Scientist: The target is shikimate kinase from the FCB group, possibly a single domain of it: MAKNTIALAGAPCSGKTSVGRILSLYLNAKFIDTDLLIERKTGHTVPWIFRHQGEIAFRKIETEILSDIFGKTSVTTVVALGGGTLLNMDNLILVKENALLFTLAASVNTLVARDCGNRPLASDSHAFRQLMRQRKQHYLSLGNPIDTDNRSAEQVASAIMTAVLPLLSR

The starting minibinder is: MSDDDDDFDYRDVLRQLSEYFKKNPANYLDALREALRLFNRAGASTSERFRIAFALRSYYRRHGGFSASFEEDVLAEQ

The two are predicted to dock like this:
Amino acid sequence: MAKNTIALAGAPCSGKTSVGRILSLYLNAKFIDTDLLIERKTGHTVPWIFRHQGEIAFRKIETEILSDIFGKTSVTTVVALGGGTLLNMDNLILVKENALLFTLAASVNTLVARDCGNRPLASDSHAFRQLMRQRKQHYLSLGNPIDTDNRSAEQVASAIMTAVLPLLSR
Amino acid sequence: MSDDDDDFDYRDVLRQLSEYFKKNPANYLDALREALRLFNRAGASTSERFRIAFALRSYYRRHGGFSASFEEDVLAEQ
Repeated sequence: MAKNTIALAGAPCSGKTSVGRILSLYLNAKFIDTDLLIERKTGHTVPWIFRHQGEIAFRKIETEILSDIFGKTSVTTVVALGGGTLLNMDNLILVKENALLFTLAASVNTLVARDCGNRPLASDSHAFRQLMRQRKQHYLSLGNPIDTDNRSAEQVASAIMTAVLPLLSR
Repeated sequence: MSDDDDDFDYRDVLRQLSEYFKKNPANYLDALREALRLFNRAGASTSERFRIAFALRSYYRRHGGFSASFEEDVLAEQ
């Protein structure tokens, strides 16, 4: 079936929010960042939810949010997913069935070097590098990779727009 | 394509879109699909693609649709 939702996956700092906002402008689409939506809906930050309710509860909240996004009759929508959202199989199935999925790829060095607002300083970069190496096969398995190294967010958004327009519903 | 304004004619793209809208009722995504086809034939840069996409979006939000007057209206509004 033709789809009207585009989902952006990828590691933290891969550019999902920047690319997603530009893409939504090109497509005259709604833009949703799932982590921000969860924070608004629950009244708690994502780190707080992880700490106090745990990952299983957080992934269930993600599933509920994604189901709500996909269940509405809607305009074209661009959704930026959290870095770990698709590690959960229910979320992966839900997204693959309901959205056109693209994975923003960047080298670990690029991810560590980017200032994405809330990333820890160099003292946390070792743990972040290890996590990204552990997740590399996960992101590779998602399909439709878009390389972001040495490309502006505008270039990446334009490439995605070119790929999705033939596939989007009227 | 190797050179600037002579290789990509922004006004000619607007004109071709106006001719398309004259013959084809188009929602926003159909208009953008036609623009992409024209971009590809013309070898448009990323910034040129963005300029046209933004013109389409601004026009659509202001007028609620597309018509044969697209080129004239876009140029007058710039």

Colleague: Every structure, and every gain, loss or lack of change described here, is a computational estimate rather than a measurement.

Scientist: The first mutant changes the binder's threonine 46 to valine. In helix 4, Thr46 rests against the target's Glu154 and Gln155. What happens?

Colleague: It underperforms the starting design in silico, and the prediction no longer settles on a position for the binder. Valine is about the same size but lacks the hydroxyl, which might matter beside polar residues. Thr46 shows no hydrogen bond to the target, though, so the contacts leave the cause open. The starting design remains the template, the running best on which each mutant is built.

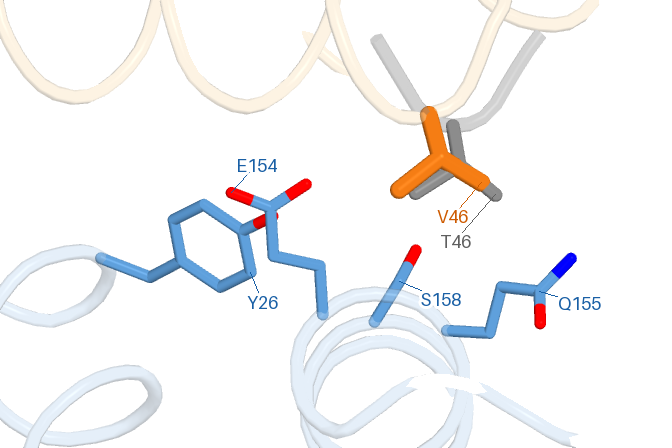
Threonine 46 to valine near the target's Glu154, Gln155 and Ser158, with the old side chain gray, the new one orange and target residues blue. The close-ups each come from a single predicted structure, whose polar contacts are dashed; the discussion ignores those that don't recur across predictions.

Scientist: What about tyrosine 28 to phenylalanine with phenylalanine 50 to tryptophan? Tyr28, in helix 3, hydrogen-bonds to the backbone of the target's Tyr26 and touches its Leu27 and Asn28. Phe50, in helix 4, lies against that same Tyr26.

Colleague: The pair underperforms in silico and is not kept. With no reliable placement, there are no new contacts to read. One mutation removes a hydrogen-bonding hydroxyl and the other enlarges a ring at the interface, so either could be responsible.

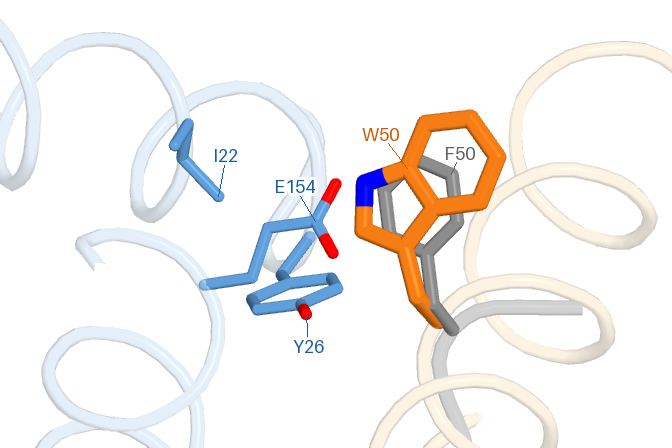
Phenylalanine 50 to tryptophan, with the target's Ile22, Tyr26 and Glu154.

Scientist: And leucine 29 to isoleucine? Leu29 sits in helix 3, touching the target's Leu168.

Colleague: That mutant falls far below the template in silico, and its docking becomes uncertain. Isoleucine is just as greasy, but it branches next to the backbone, which changes its shape and suits a helix less well. Hydrophobicity alone is apparently not enough here.

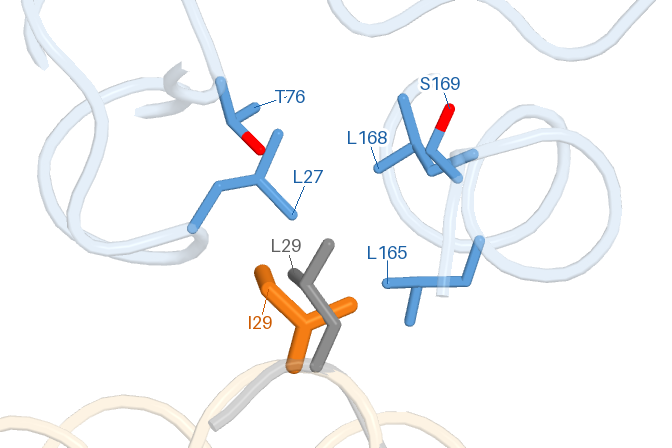
Leucine 29 to isoleucine, with the target's Leu27, Leu165 and Leu168.

Scientist: Next is arginine 33 to lysine. From helix 3, Arg33 hydrogen-bonds to the backbone of the target's Leu165 and Leu168, and also leans on Leu165.

Colleague: Lysine underperforms in silico, with no dependable binding arrangement, so arginine stays. The charge is the same, but arginine's broad guanidinium group can donate hydrogen bonds to several backbone carbonyls at once. Lysine's single amino group probably bridges them less well.

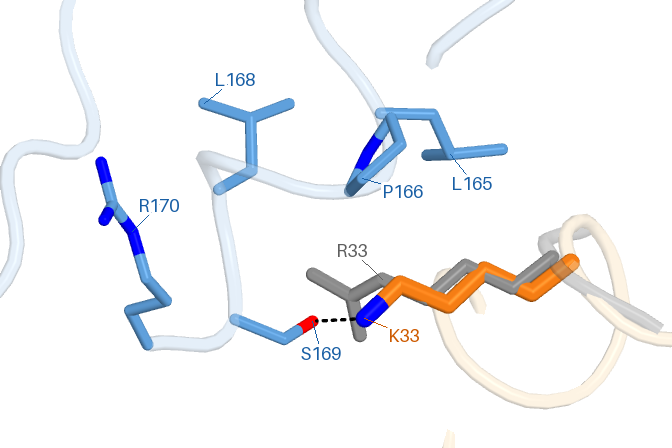
Arginine 33 to lysine, with the target's Leu165, Leu168 and Arg170.

Scientist: How does phenylalanine 50 to tryptophan fare alone, given Phe50's contact with the target's Tyr26?

Colleague: It underperforms by a wide margin in silico, and the binder's location is unresolved. The larger double ring may not fit the space beside that tyrosine. This mutation is therefore harmful by itself, though the contacts don't explain why the earlier pair loses less.

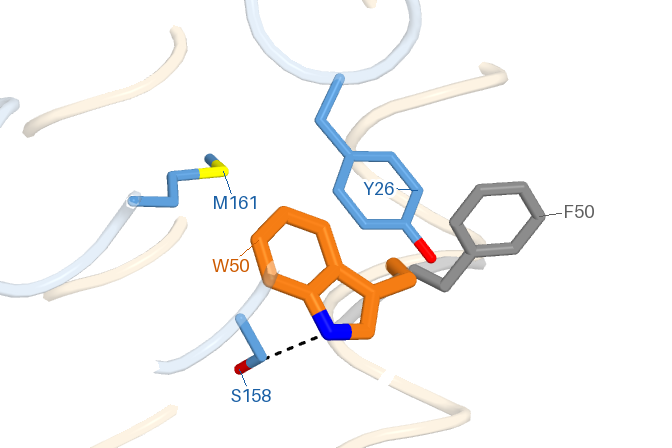
Phenylalanine 50 to tryptophan, with the target's Tyr26, Ser158 and Met161.

Scientist: Take leucine 29 to glycine with arginine 61 to methionine. Leu29 meets the target's Leu168, while Arg61, in helix 4, hydrogen-bonds to the target's Asn28.

Colleague: In silico this mutant badly underperforms, and no trustworthy complex emerges. Glycine removes the hydrophobic side chain and tends to loosen helices, while methionine cannot reproduce arginine's hydrogen bond. Both are plausible costs, and I can't separate them.

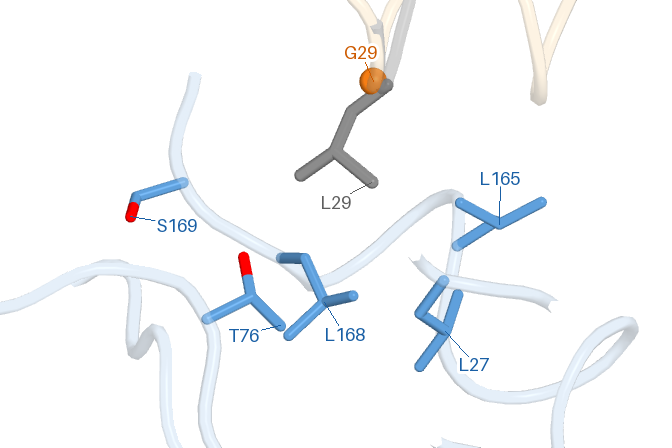
Leucine 29 to glycine, laid onto the earlier design's pose, with the target's Leu27, Leu165 and Leu168.

Scientist: What about arginine 33 to glutamine with arginine 61 to aspartate? These arginines bond to the target's backbone at Leu165 and Leu168, and to its Asn28, respectively.

Colleague: Together they greatly underperform in silico, leaving the binder without a clear position. Both replacements are shorter, and aspartate also reverses the charge, so the original partners may be out of reach. That agrees with the lysine result at 33, without showing which mutation matters more. The template is unchanged.

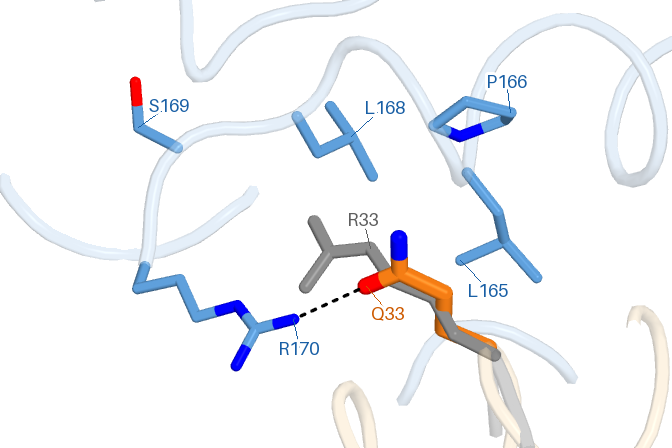
Arginine 33 to glutamine, with the target's Leu165, Leu168 and Arg170.

Scientist: Suppose we change phenylalanine 50 to leucine, where the ring lies against the target's Tyr26.

Colleague: Leucine heavily underperforms in silico, and the model cannot place the binder with any certainty. It keeps the hydrophobic character but gives up the flat aromatic face. Since tryptophan also loses, the site seems to need both the size and the shape of phenylalanine.

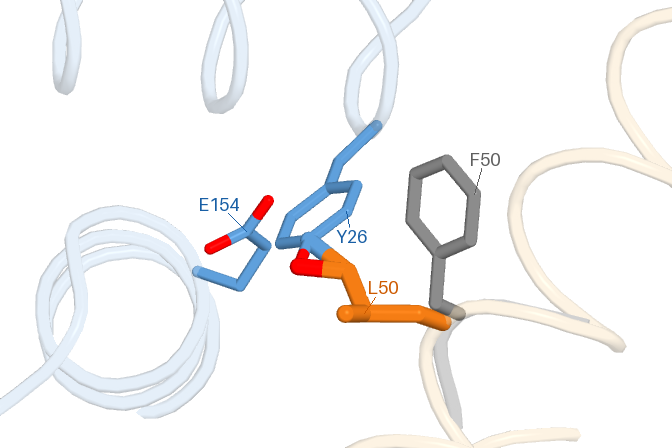
Phenylalanine 50 to leucine, with the target's Tyr26 and Glu154.

Scientist: And leucine 36 to phenylalanine? Leu36, in helix 3, touches the target's Leu165.

Colleague: This one outperforms in silico and becomes the template. Phe36 keeps the contact with Leu165 and reaches the target's Met161 too, so the larger ring probably covers more of that hydrophobic patch. Elsewhere, the binder's Phe50 picks up the target's Ser158. The binder's Arg57 gains a hydrogen bond to the backbone of the target's Leu25 and loses touch with its Asn28.

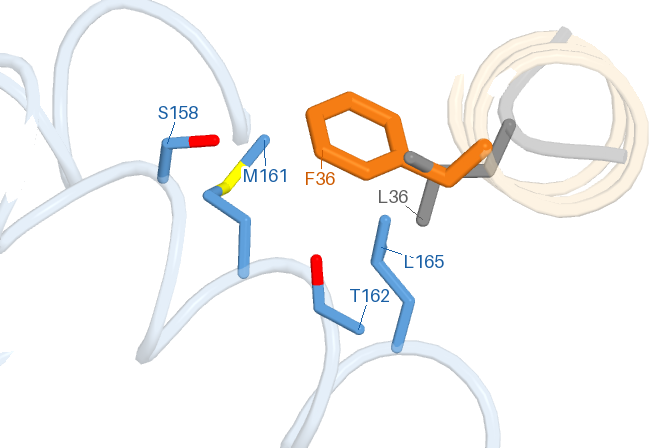
Leucine 36 to phenylalanine, with the target's Met161, Thr162 and Leu165.

Scientist: Now arginine 57 to serine with tyrosine 60 to isoleucine, both in helix 4. Arg57 touches and hydrogen-bonds to the target's Leu25, while Tyr60 only grazes the target's Asn28.

Colleague: The mutant underperforms the new template severely in silico and has no well-defined docking. Serine is probably too short to replace arginine's contacts. Still, Tyr60 could be supporting the binder's own fold, so the loss can't be assigned to position 57 alone.

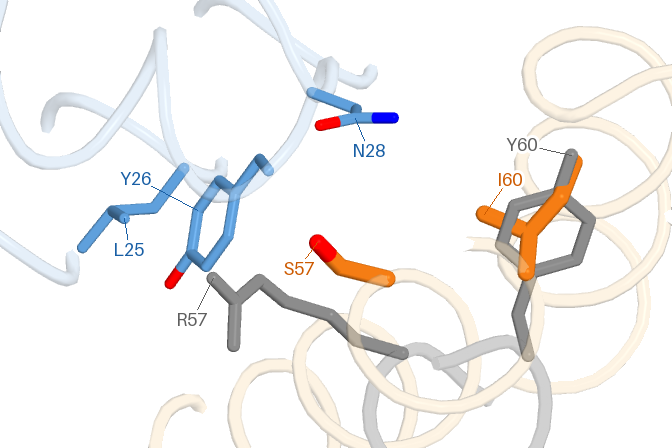
Arginine 57 to serine and tyrosine 60 to isoleucine, with the target's Leu25, Tyr26 and Asn28.

Scientist: Consider asparagine 27 to glutamate with threonine 46 to isoleucine. The binder's Asn27 is in a loop with no lasting target contact, and Thr46 meets the target's Glu154 and Gln155.

Colleague: They underperform in silico, and neither is carried forward. Glu27 also stays clear of the target, while Ile46 keeps Gln155 but loses Glu154. The bulkier side chain may sit less comfortably there, although the added charge in the loop could contribute.

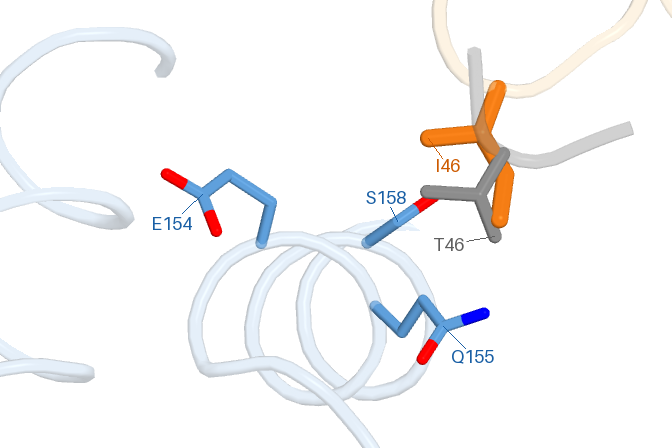
Threonine 46 to isoleucine, with the target's Glu154, Gln155 and Ser158.

Scientist: What about phenylalanine 50 to isoleucine? In this template, Phe50 touches the target's Ile22, Tyr26, Glu154, Ala157 and Ser158.

Colleague: In silico it underperforms by a long way, with no settled binding mode. Phe50 lies between two target helices, and a shorter, branched side chain probably cannot fill that space. As with leucine and tryptophan, being hydrophobic does not appear to make up for a different shape.

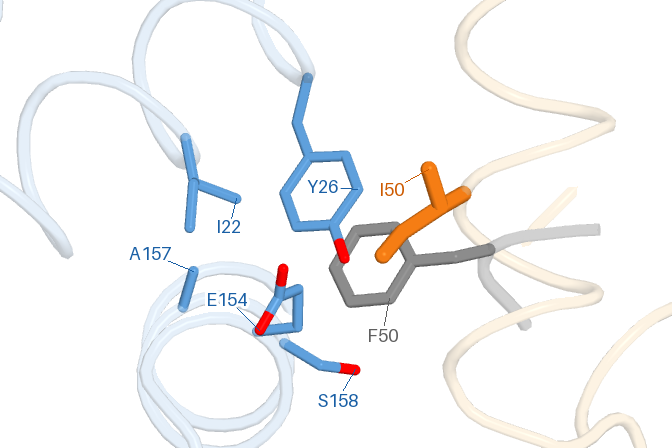
Phenylalanine 50 to isoleucine, with the target's Ile22, Tyr26, Glu154, Ala157 and Ser158.

Scientist: Then alanine 53 to arginine with arginine 57 to histidine. Ala53, in helix 4, touches the target's Tyr26, and Arg57 has its contact and backbone hydrogen bond with the target's Leu25.

Colleague: This combination sharply underperforms in silico, and the binder's placement is doubtful. Arginine at 53 may force a charge into a largely hydrophobic spot, and histidine lacks the reach of Arg57. Either could explain it, and both are dropped.

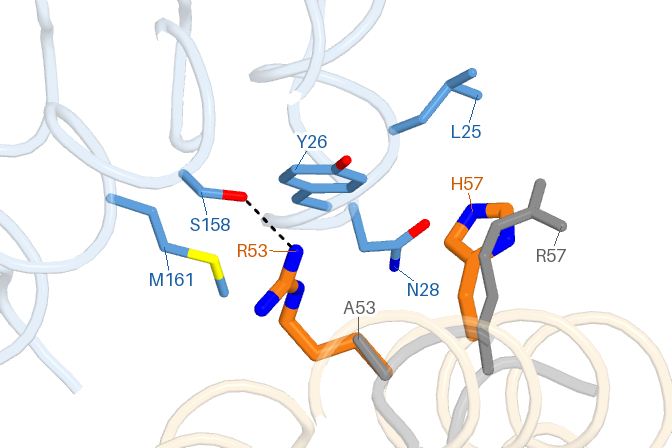
Alanine 53 to arginine and arginine 57 to histidine, with the target's Leu25, Tyr26 and Met161.

Scientist: How about phenylalanine 54 to aspartate? Phe54, in helix 4, makes only glancing contact with the target's Tyr26.

Colleague: Aspartate outperforms in silico, so it joins Phe36 in the template. Asp54 sits against Tyr26 and hydrogen-bonds to it. A carboxylate is a good acceptor for a tyrosine hydroxyl, so the gain likely comes from trading an underused ring for a specific polar contact. Meanwhile, Phe36 adds the target's Thr162, and Arg57 loses its backbone hydrogen bond, which suggests that bond is dispensable.

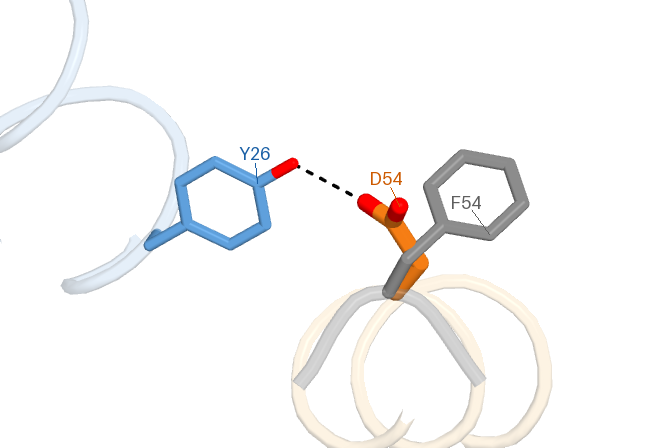
Phenylalanine 54 to aspartate, with the target's Tyr26.

Scientist: And alanine 53 to leucine, where the small methyl group touches the target's Tyr26?

Colleague: The mutant outperforms the template in silico and replaces it. Leu53 still touches Tyr26 and gains no clear new partner at this step. It may simply fill the space beside the ring more fully. Unlike the arginine in the earlier pair, it adds bulk without charge.

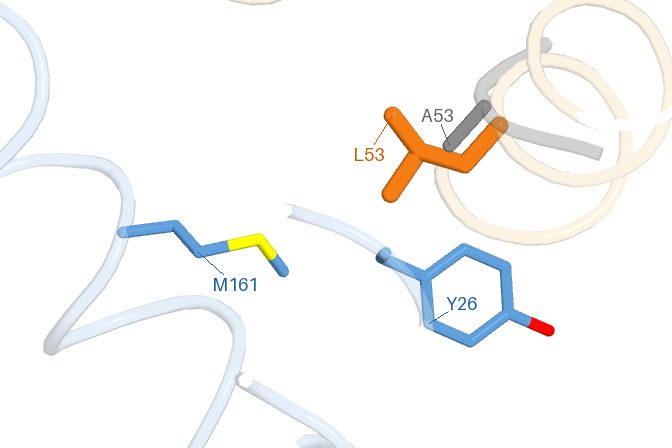
Alanine 53 to leucine, with the target's Tyr26 and Met161.

Scientist: Next, proline 25 to arginine with threonine 46 to valine. The binder's Pro25 is in a loop without persistent target contact, and Thr46 still lies against the target's Glu154 and Gln155.

Colleague: In silico the pair outperforms, and both mutations enter the template. Arg25 makes no regular contact either, and Val46 keeps the same partners as threonine, so the contacts don't explain the gain. Valine alone lost ground in the starting design. The difference could come from Arg25 or from the mutations adopted since, so valine can't take the credit.

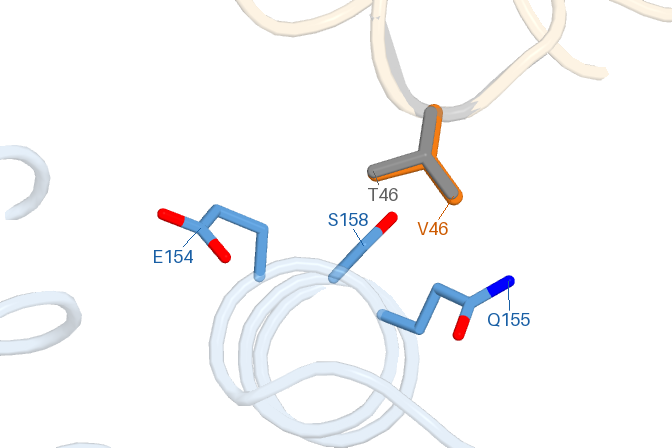
Threonine 46 to valine, with the target's Glu154, Gln155 and Ser158.

Scientist: What about tyrosine 28 to lysine? The binder's Tyr28 hydrogen-bonds to the backbone of the target's Tyr26 and lies against its Tyr26, Leu27 and Asn28.

Colleague: Lysine underperforms drastically in silico, and the predicted complex becomes unreliable. Tyrosine offers a rigid, broad surface tipped with a hydroxyl, and a flexible, charged chain probably can't supply both the packing and the positioned hydrogen bond. Tyr28 stays.

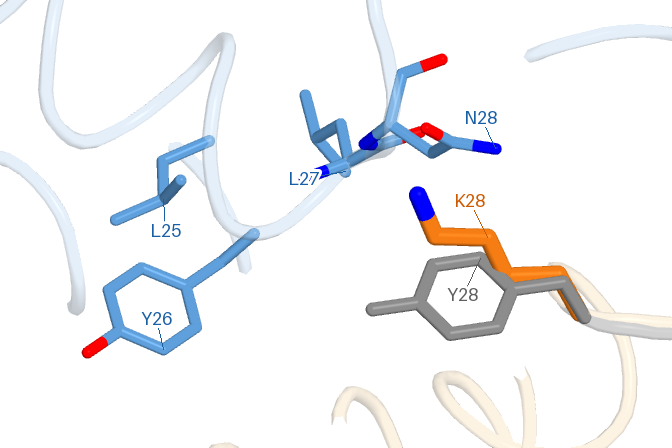
Tyrosine 28 to lysine, laid onto the earlier design's pose, with the target's Tyr26, Leu27 and Asn28.

Scientist: Which design is best overall?

Colleague: The template carrying Arg25, Phe36, Val46, Leu53 and Asp54. It far outperforms the starting design in silico, and its interface is predicted with confidence. Its sequence is: MSDDDDDFDYRDVLRQLSEYFKKNRANYLDALREAFRLFNRAGASVSERFRILDALRSYYRRHGGFSASFEEDVLAEQ

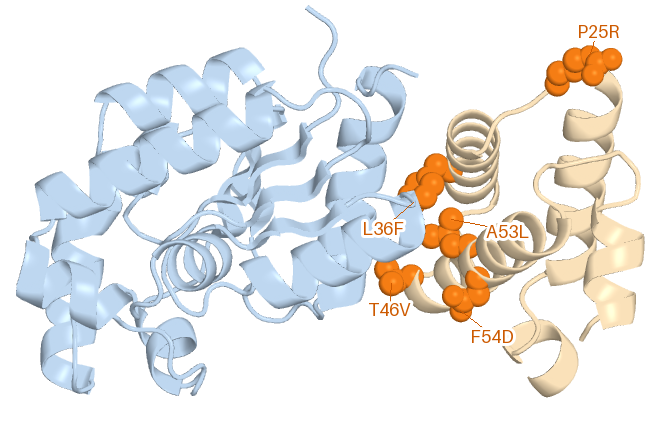
The whole final complex, with the target pale blue, the binder pale orange and side chains that differ from the start as orange spheres.

Scientist: So what does this target want from a binder?

Colleague: The predictions favor two helices that cover a hydrophobic patch, with hydrogen bonds around it. In helix 3, they favor leucines at 29 and 32 against the target's Leu168, Leu27 and Leu165, and phenylalanine at 36 over its Met161, Thr162 and Leu165. Tyr28 and Arg33 supply hydrogen bonds to the target's backbone.

In helix 4, they favor surrounding the target's Tyr26 with phenylalanine at 50, leucine at 53 and a hydrogen-bonding aspartate at 54. In the final model, Leu53 also reaches the target's Met161, Arg49 bonds to its Ser158, and Arg57 rests on its Leu25. Position 46 accommodates threonine or valine, depending on the rest of the sequence.

The predictions disfavor replacing Tyr28, Leu29, Arg33 or Phe50, even with the close chemical relatives tried. Shortening Arg57 or Arg61 and putting a charge at 53 also look risky, though those changes appear only in pairs. The clearest predicted gains come from keeping the anchors and improving lightly engaged neighbors, with more hydrophobic bulk at 36 and 53 and a polar partner for the target's tyrosine at 54.